User: What is the target?

Advisor: It is a DUF7352 domain-containing protein from Lachnospiraceae, possibly just one domain of it. The binder is a nanobody.

User: Here is the target: MLIYKEQLPEDTMDVRLLELPFSTVEAARKAVLKIDMQYGTPCMWYQADAEEQCLISGKKNSFLVMAIGTGHDWGHVLSRDGYIGTALLYDGALVLHYFLLEKPNTEKTETEKQETKQ

And the starting nanobody: QVQLVEYGGGSVQAGGYLRLSCVASGSSIELYNMGWYRQAPGKERELVASIFKYDVTGYADSVKGRFTISRDNAKNTVYLQMNSLKPEDTAVYYCAARRPGAGAPTYWGQGTQVTVSS

The two are predicted to dock like this:
């Protein structure tokens, strides 16, 4: 059982792609141990069991992390089910709340639009 | 510098539908958080829908389930599909582009009128 780290977005309403060794976003969310600052950088620590199928196979899947500042209307964008933690940047002058999300399937959607076009 | 031009506004009866387009020039919409805002007479401009990197989307509660934001990066265009329209949806609709981390949209379109009659 190993603990891993990923760097997080530092700007409100920014989105970053993460490659994580989980098959579902629910498994990835459950694996998050802490969101905190390390040397001025917001980070996510997570635990992956050595028996996890993605770790055994070496496969990683794509997920998204989004940062939302306190009091921003864009908070209605996200459900609280995706919330993984909060970081206090600049000694609390900027407070960012982080959400781990599924990557939308844009390739299938674009193909379906093209195929159904009259 | 980015220019945004809205198309597709008009008059429709309650229960009807409209699709708005926002054509951008000067830069790729992929670099921005794109959004649709609306302003009814005598009211403050309010956020309606947002689309972020990787097609993460969000909606105001008043339009959730009825409106859909999407984009076509090849056409540098953002869409707002508005279904089940209500008289309360009557407003000028604006397309906006926000740089990641910015507190407000950086660029605005001229707006397009949507009128929904009973």
């Amino acid at each position: 059982m190993l603990i891993y780290k990923e760097q997080l977005p530092e700007d409100t309403m920014d989105v970053r792609l993460l490659e994580l060794p989980f098959s579902t976003v629910e498994a990835a969310r459950k694996a998050v141990l802490k969101i905190d600052m390390q040397y001025g950088t917001p980070c996510m620590w997570y635990q992956a069991d050595a028996e996890e199928q993605c770790l055994i196979s070496g496969k990683k899947n794509s997920f998204l992390v989004m940062a939302i500042g306190t009091g921003h209307d864009w908070g209605h964008v996200l459900s609280r089910d995706g919330y993984i933690g909060t970081a206090l940047l600049y000694d609390g002058a900027l407070v960012l709340h982080y959400f781990l999300l599924e990557k939308p399937n844009t390739e299938k959607t674009e193909t379906e639009k093209q195929e159904t076009k009259q | 510098q980015v220019q945004l031009v809205e198309y597709g506004g008009g008059s429709v009866q309650a229960g009807g539908y409209l699709r708005l387009s926002c054509v951008a020039s000067g830069s790729s919409i992929e670099l921005y958080n794109m959004g649709w805002y609306r302003q009814a007479p005598g009211k403050e401009r309010e956020l309606v829908a947002s689309i972020f990197k990787y097609d993460v989307t969000g909606y105001a509660d008043s339009v959730k389930g009825r409106f859909t934001i999407s984009r076509d990066n090849a056409k540098n265009t953002v869409y707002l599909q508005m279904n089940s329209l209500k008289p309360e949806d009557t407003a000028v609709y604006y397309c906006a582009a926000r740089r990641p981390g910015a507190g407000a949209p950086t660029y605005w379109g001229q707006g397009t009128q949507v009128t929904v009659s009973s």

Where is the site?

Advisor: Numbering each chain sequentially, it covers the target's Met13 to Leu17 strand, the loop before it, nearby Leu64, Met66 and Leu101, and the Trp74 loop leading into a short helix. Every structure and binding outcome here is computed rather than measured. Each step makes swaps in the parent, the best nanobody so far.

User: Evaluate F52R with Y54I: better binder, worse, or equivalent?

Advisor: Far worse, by prediction. In CDR2, the parent's Phe52 rests against target Met13, Met66, Trp74 and Val77, while its Tyr54 covers Val15, Arg16, Leu17 and Leu64. The variant has no reliable pose. A charge in that greasy pocket and a lost ring next door could both hurt.

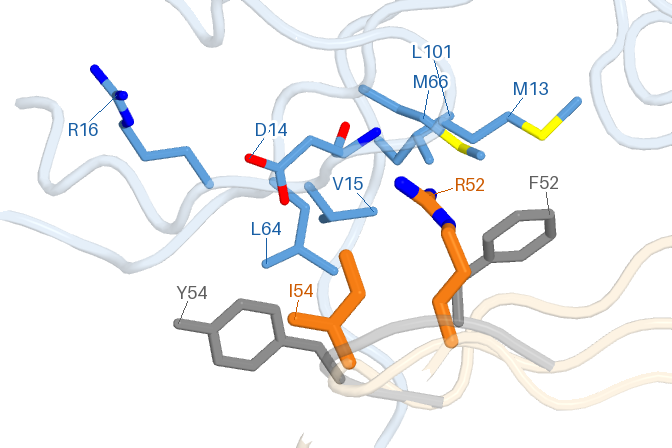
F52R and Y54I laid onto the parent's pose near target Met13, Val15 and Leu64, with old side chains gray, new ones orange and target residues blue. Each close-up shows one of several predicted models, with close polar atoms joined by dashes; the description keeps to bonds found in a majority of the models.

User: Rate K53V with G101K as positive, negative, or null for affinity.

Advisor: Strongly negative, most likely. The parent's Lys53 forms a salt bridge with target Asp14, and its CDR3 Gly101 hydrogen-bonds to Thr12, backbone to backbone. No credible pose remains. Valine cannot pair with an acid, and lysine may restrict a backbone that needs glycine's freedom.

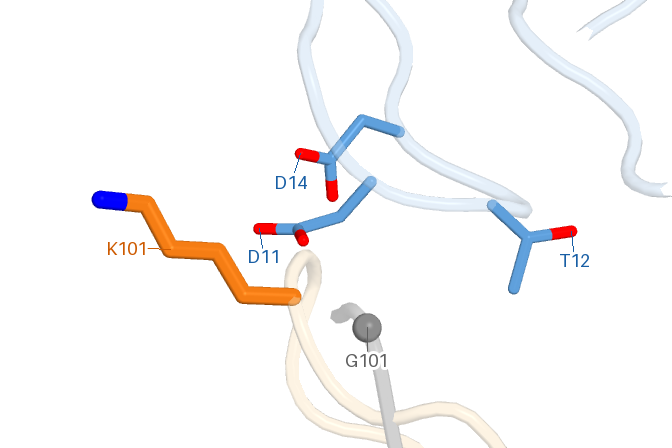
G101K beside target Asp11, Thr12 and Asp14.

User: Does Y54Q leave affinity intact?

Advisor: No, predicted affinity drops. Glutamine still reaches target Val15 and Leu64 but lets go of Arg16 and Leu17. A flat ring probably covers this patch better than a slim polar side chain.

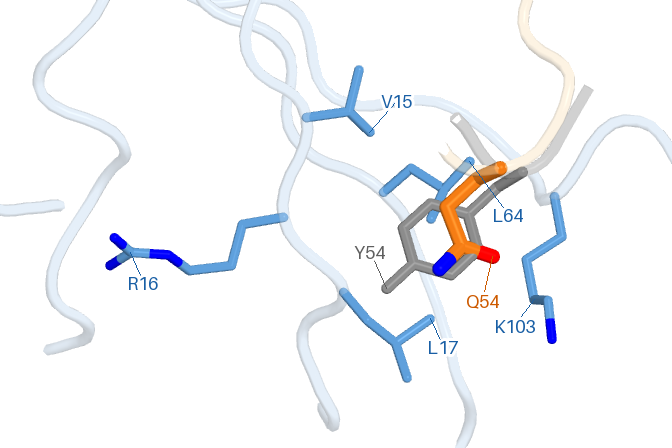
Y54Q with target Val15, Arg16, Leu17 and Leu64.

User: Where does K53Y with P100Y stand relative to the parent?

Advisor: Far behind in the predictions, with no dependable pose. Tyrosine cannot replace Lys53's charge pairing with target Asp14, whereas the binder's Pro100 only grazes Asp11 and Thr12. The lost salt bridge is the likelier culprit.

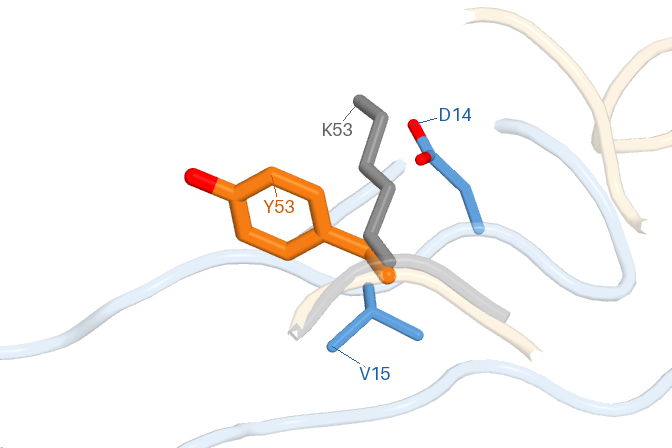
K53Y laid onto the parent's pose, near target Asp14 and Val15.

User: Is Y59E with P100Y better, worse, or equivalent?

Advisor: About equivalent, as modelled. CDR2 position 59 brushes target His76 before and after, and Tyr100 only skims Thr12, Met13 and Asp14. Tolerance of P100Y here points further toward K53Y as the previous step's problem.

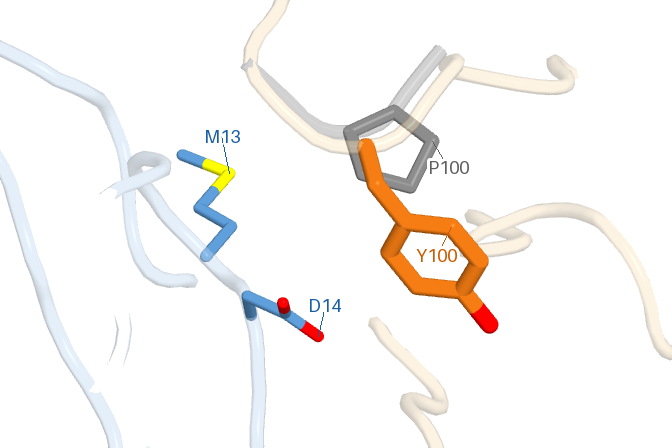
P100Y near target Met13 and Asp14.

User: How do you rate S50M with T57W?

Advisor: Negative, most likely. In CDR2, Met50 keeps serine's contact with target Trp74 and adds Val77 and Leu78, while position 57 trades a faint touch on Val77 for one on Pro104. These contacts don't explain the decline, and the unchanged starting design remains the parent.

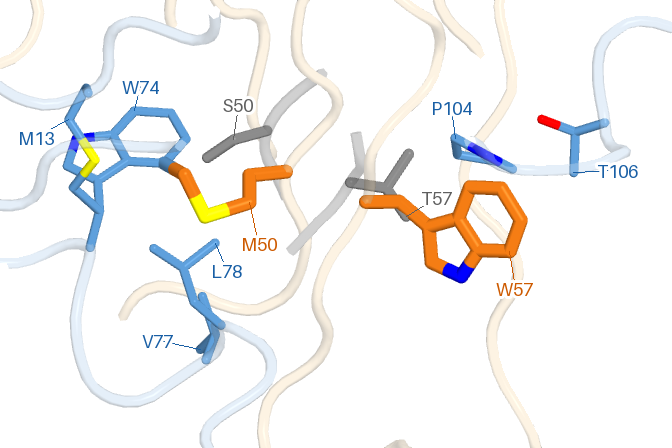
S50M and T57W with target Trp74, Val77, Leu78 and Pro104.

User: Does affinity survive S50R with V56P?

Advisor: No, predicted affinity falls sharply, and no convincing pose emerges. The parent's Ser50 sits against target Trp74, and its Val56 against Val15 and Leu101. Arginine may crowd the tryptophan, and proline may distort CDR2.

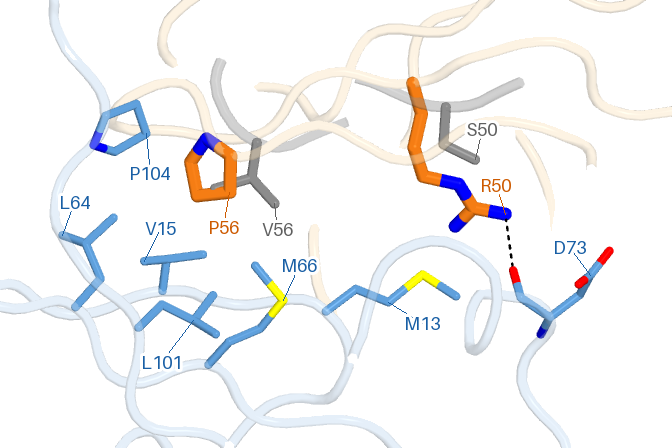
V56P and S50R near target Met13, Val15, Met66 and Leu101.

User: Where does T57S stand?

Advisor: Level with the parent, by prediction. Both residues only graze target Val77, so threonine's extra methyl seems dispensable.

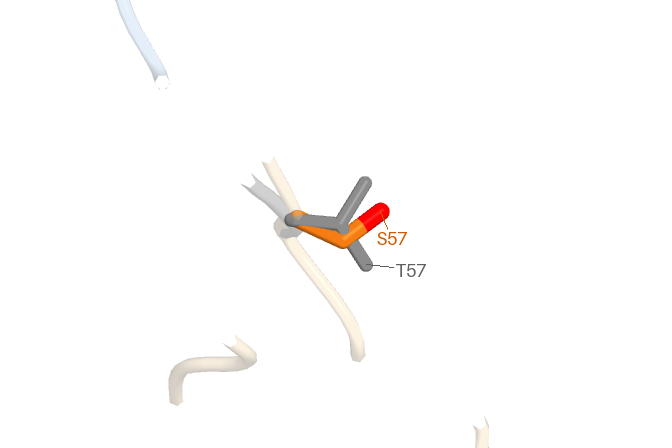
T57S, with no target residue close enough to draw.

User: Evaluate A102R with P105S.

Advisor: A better binder, as modelled, and the new parent. In CDR3, Ala102 has no lasting contact, but Arg102 hydrogen-bonds to the backbone of target Ala93 and lies against Leu94. The binder's Pro100 also settles onto Met13 and Asp14. Position 105 makes no stable contact either way. Arginine's reach is a plausible cause, though serine could help by relaxing the loop.

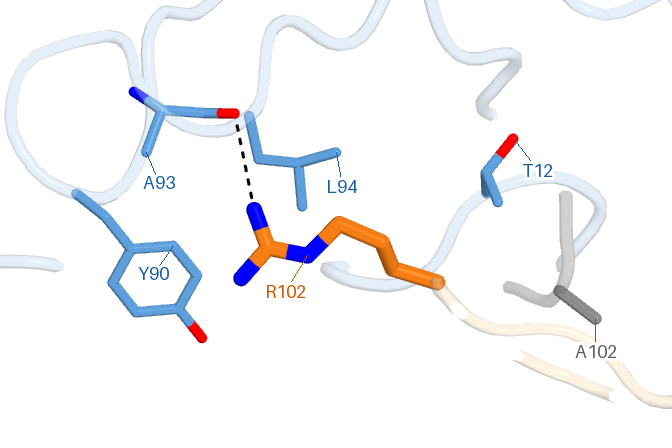
A102R, with the old binder laid onto the new pose, near target Tyr90, Ala93 and Leu94.

User: Is N33D with P100Y positive, negative, or null?

Advisor: Strongly negative, most likely. Asn33 in CDR1 hydrogen-bonds to the backbone of target Met13; aspartate stays close but loses that bond, perhaps because it cannot donate one. Tyr100 gives up proline's hold on Met13 and Asp14, and the binder's Gly101 and Arg102 lose their bonds to Thr12 and Ala93. New contacts with target Val77 do not compensate.

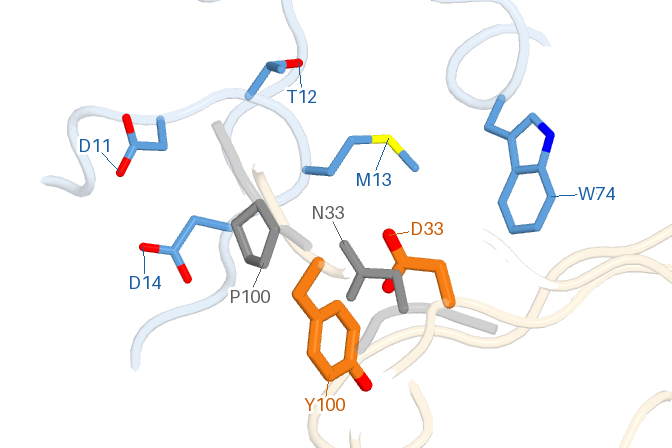
N33D and P100Y with target Thr12, Met13, Asp14 and Trp74.

User: Does R98W with G101Y preserve affinity?

Advisor: No, it is expected to drop. In CDR3, Trp98 touches target Met13 and Trp74 but lacks arginine's hydrogen bond to His72. Tyr101 leans on Asp11 and forfeits glycine's bond to Thr12. The binder's Asn33 and framework Tyr37 also lose Trp74, so the bulky rings may shift the fit.

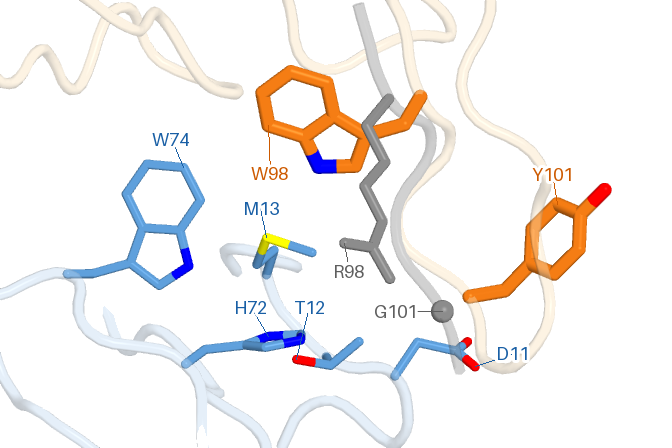
R98W and G101Y with target Asp11, Thr12, His72 and Trp74.

User: Where does Y54L with P100L land?

Advisor: Behind the parent, by prediction. Leu54 keeps tyrosine's target partners, while Leu100 retains Asp14 but loses Met13. The CDR3 bonds to target Thr12 and Ala93 disappear, despite a new salt bridge from the binder's Arg98 to Asp73. Either swap could be responsible.

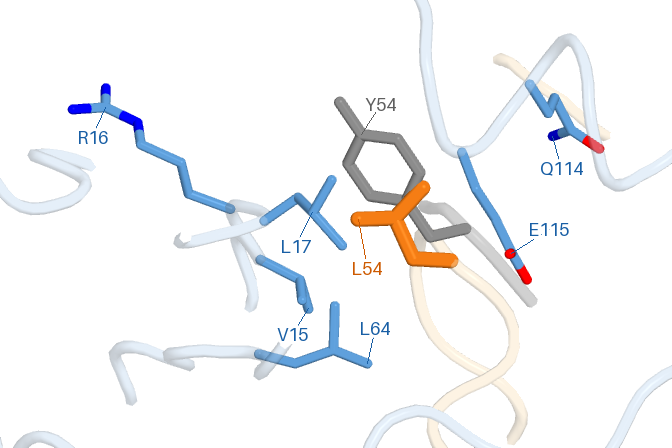
Y54L with target Val15, Arg16, Leu17 and Leu64.

User: Evaluate F52L with Y54E.

Advisor: A far worse binder, as computed. Leu52 keeps target Met66 and Trp74 and picks up Val15, but loses Met13 and Val77. Glu54 holds only Leu17 and Leu64. Removing both rings and placing an acid on a largely nonpolar patch probably loosens the fit.

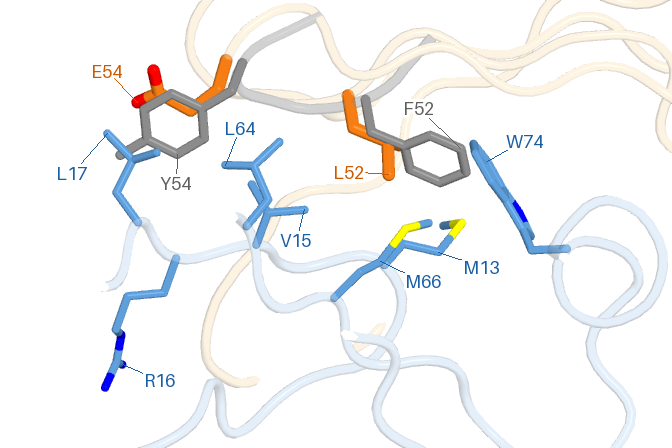
F52L and Y54E with target Met13, Val15, Leu17, Met66 and Trp74.

User: Rate G35A with F52Y.

Advisor: Positive, most likely, and this becomes the parent. In CDR1, Gly35 hardly reaches target Trp74, whereas alanine's methyl rests on it. Tyr52 keeps Met13, Met66 and Trp74, exchanging Val77 for Leu78. Target Val77 now meets the binder's Leu47 and bonds to its Tyr59 backbone. Small additions seem to fill the space around the tryptophan, though neither swap can take sole credit.

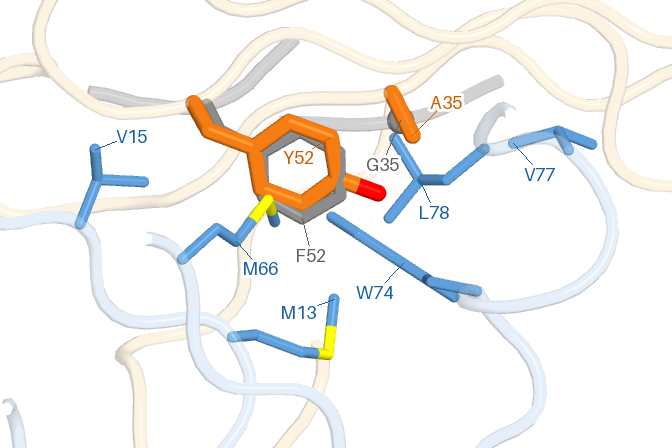
F52Y and G35A with target Met13, Met66, Trp74 and Leu78.

User: Does L31R leave affinity intact?

Advisor: Predicted affinity actually increases, so the swap is carried forward. Neither residue at this CDR1 position has a steady target partner, so the contacts offer no explanation.

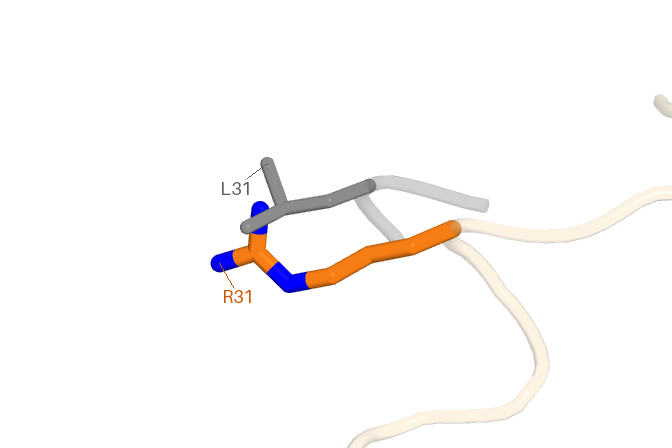
L31R, with no target residue near enough to show.

User: Where does N33Y with K53L stand?

Advisor: Far behind the parent, as modelled. Tyr33 preserves the bond to target Met13's backbone and adds contact with Met66. Leu53, however, loses lysine's salt bridge to Asp14 and its contact with Val15. That loss is the natural suspect, but Tyr33 may also crowd the binder's Tyr52, which slips off Met13.

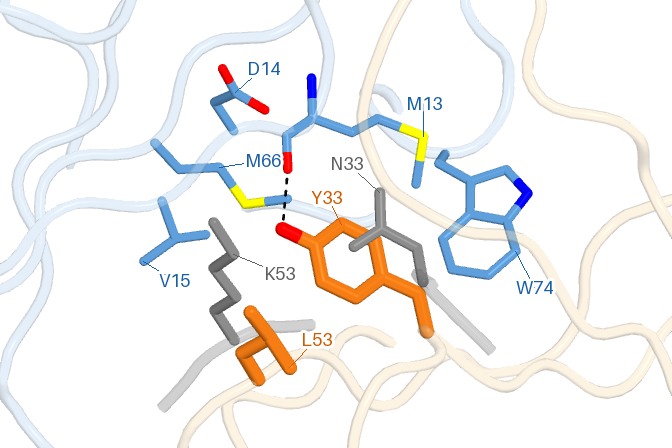
N33Y and K53L with target Met13, Asp14, Val15, Met66 and Trp74.

User: Is Y54L alone better, worse, or equivalent?

Advisor: Far worse, by prediction. Leucine meets the same target residues as tyrosine, Val15, Arg16, Leu17 and Leu64. Elsewhere, the binder's Ser50 loses Trp74 while its Tyr52 gains a bond to that residue's backbone. The contacts hardly explain so large a drop, but alongside Y54Q it suggests that the broad ring matters, beyond simple hydrophobicity.

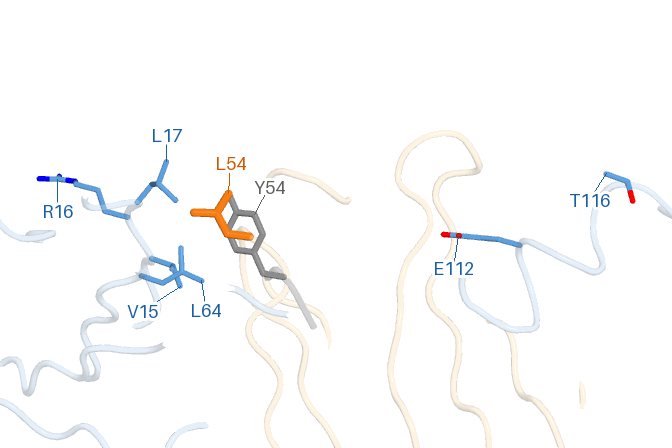
Y54L beside target Val15, Arg16, Leu17 and Leu64.

User: Which design is best overall?

Advisor: The one carrying L31R, G35A, F52Y, A102R and P105S. It is predicted to bind far better than the start, with a confidently modelled interface.

Its sequence is: QVQLVEYGGGSVQAGGYLRLSCVASGSSIERYNMAWYRQAPGKERELVASIYKYDVTGYADSVKGRFTISRDNAKNTVYLQMNSLKPEDTAVYYCAARRPGRGASTYWGQGTQVTVSS

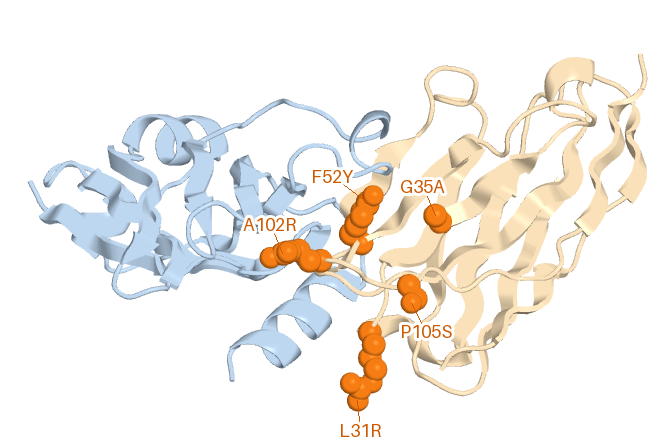
The final complex, with the target pale blue, the binder pale orange and side chains that differ from the start as orange spheres.

User: What does this target want from a binder?

Advisor: The predictions favor a snug enclosure for target Trp74, built from the binder's Asn33, Ala35, Tyr37, Leu47, Ser50, Tyr52 and Arg98. They favor an aromatic ring at binder position 52, reaching Met13 and Met66, and tyrosine at 54 across the Val15 to Leu17 strand, with Val56 alongside.

The favored polar anchors are binder Lys53 to target Asp14, Asn33 to the Met13 backbone, Gly101 to the Thr12 backbone, and Arg98 to His72 and Asp73. The best design also has Arg102 against target Leu94, and Arg31, whose predicted benefit is unexplained.

The predictions argue against replacing Tyr54 and, less firmly because those swaps come in pairs, against removing the charge at 53, losing the ring at 52, or adding bulk at 50 or 101. Extra contacts alone do not reliably improve predicted binding.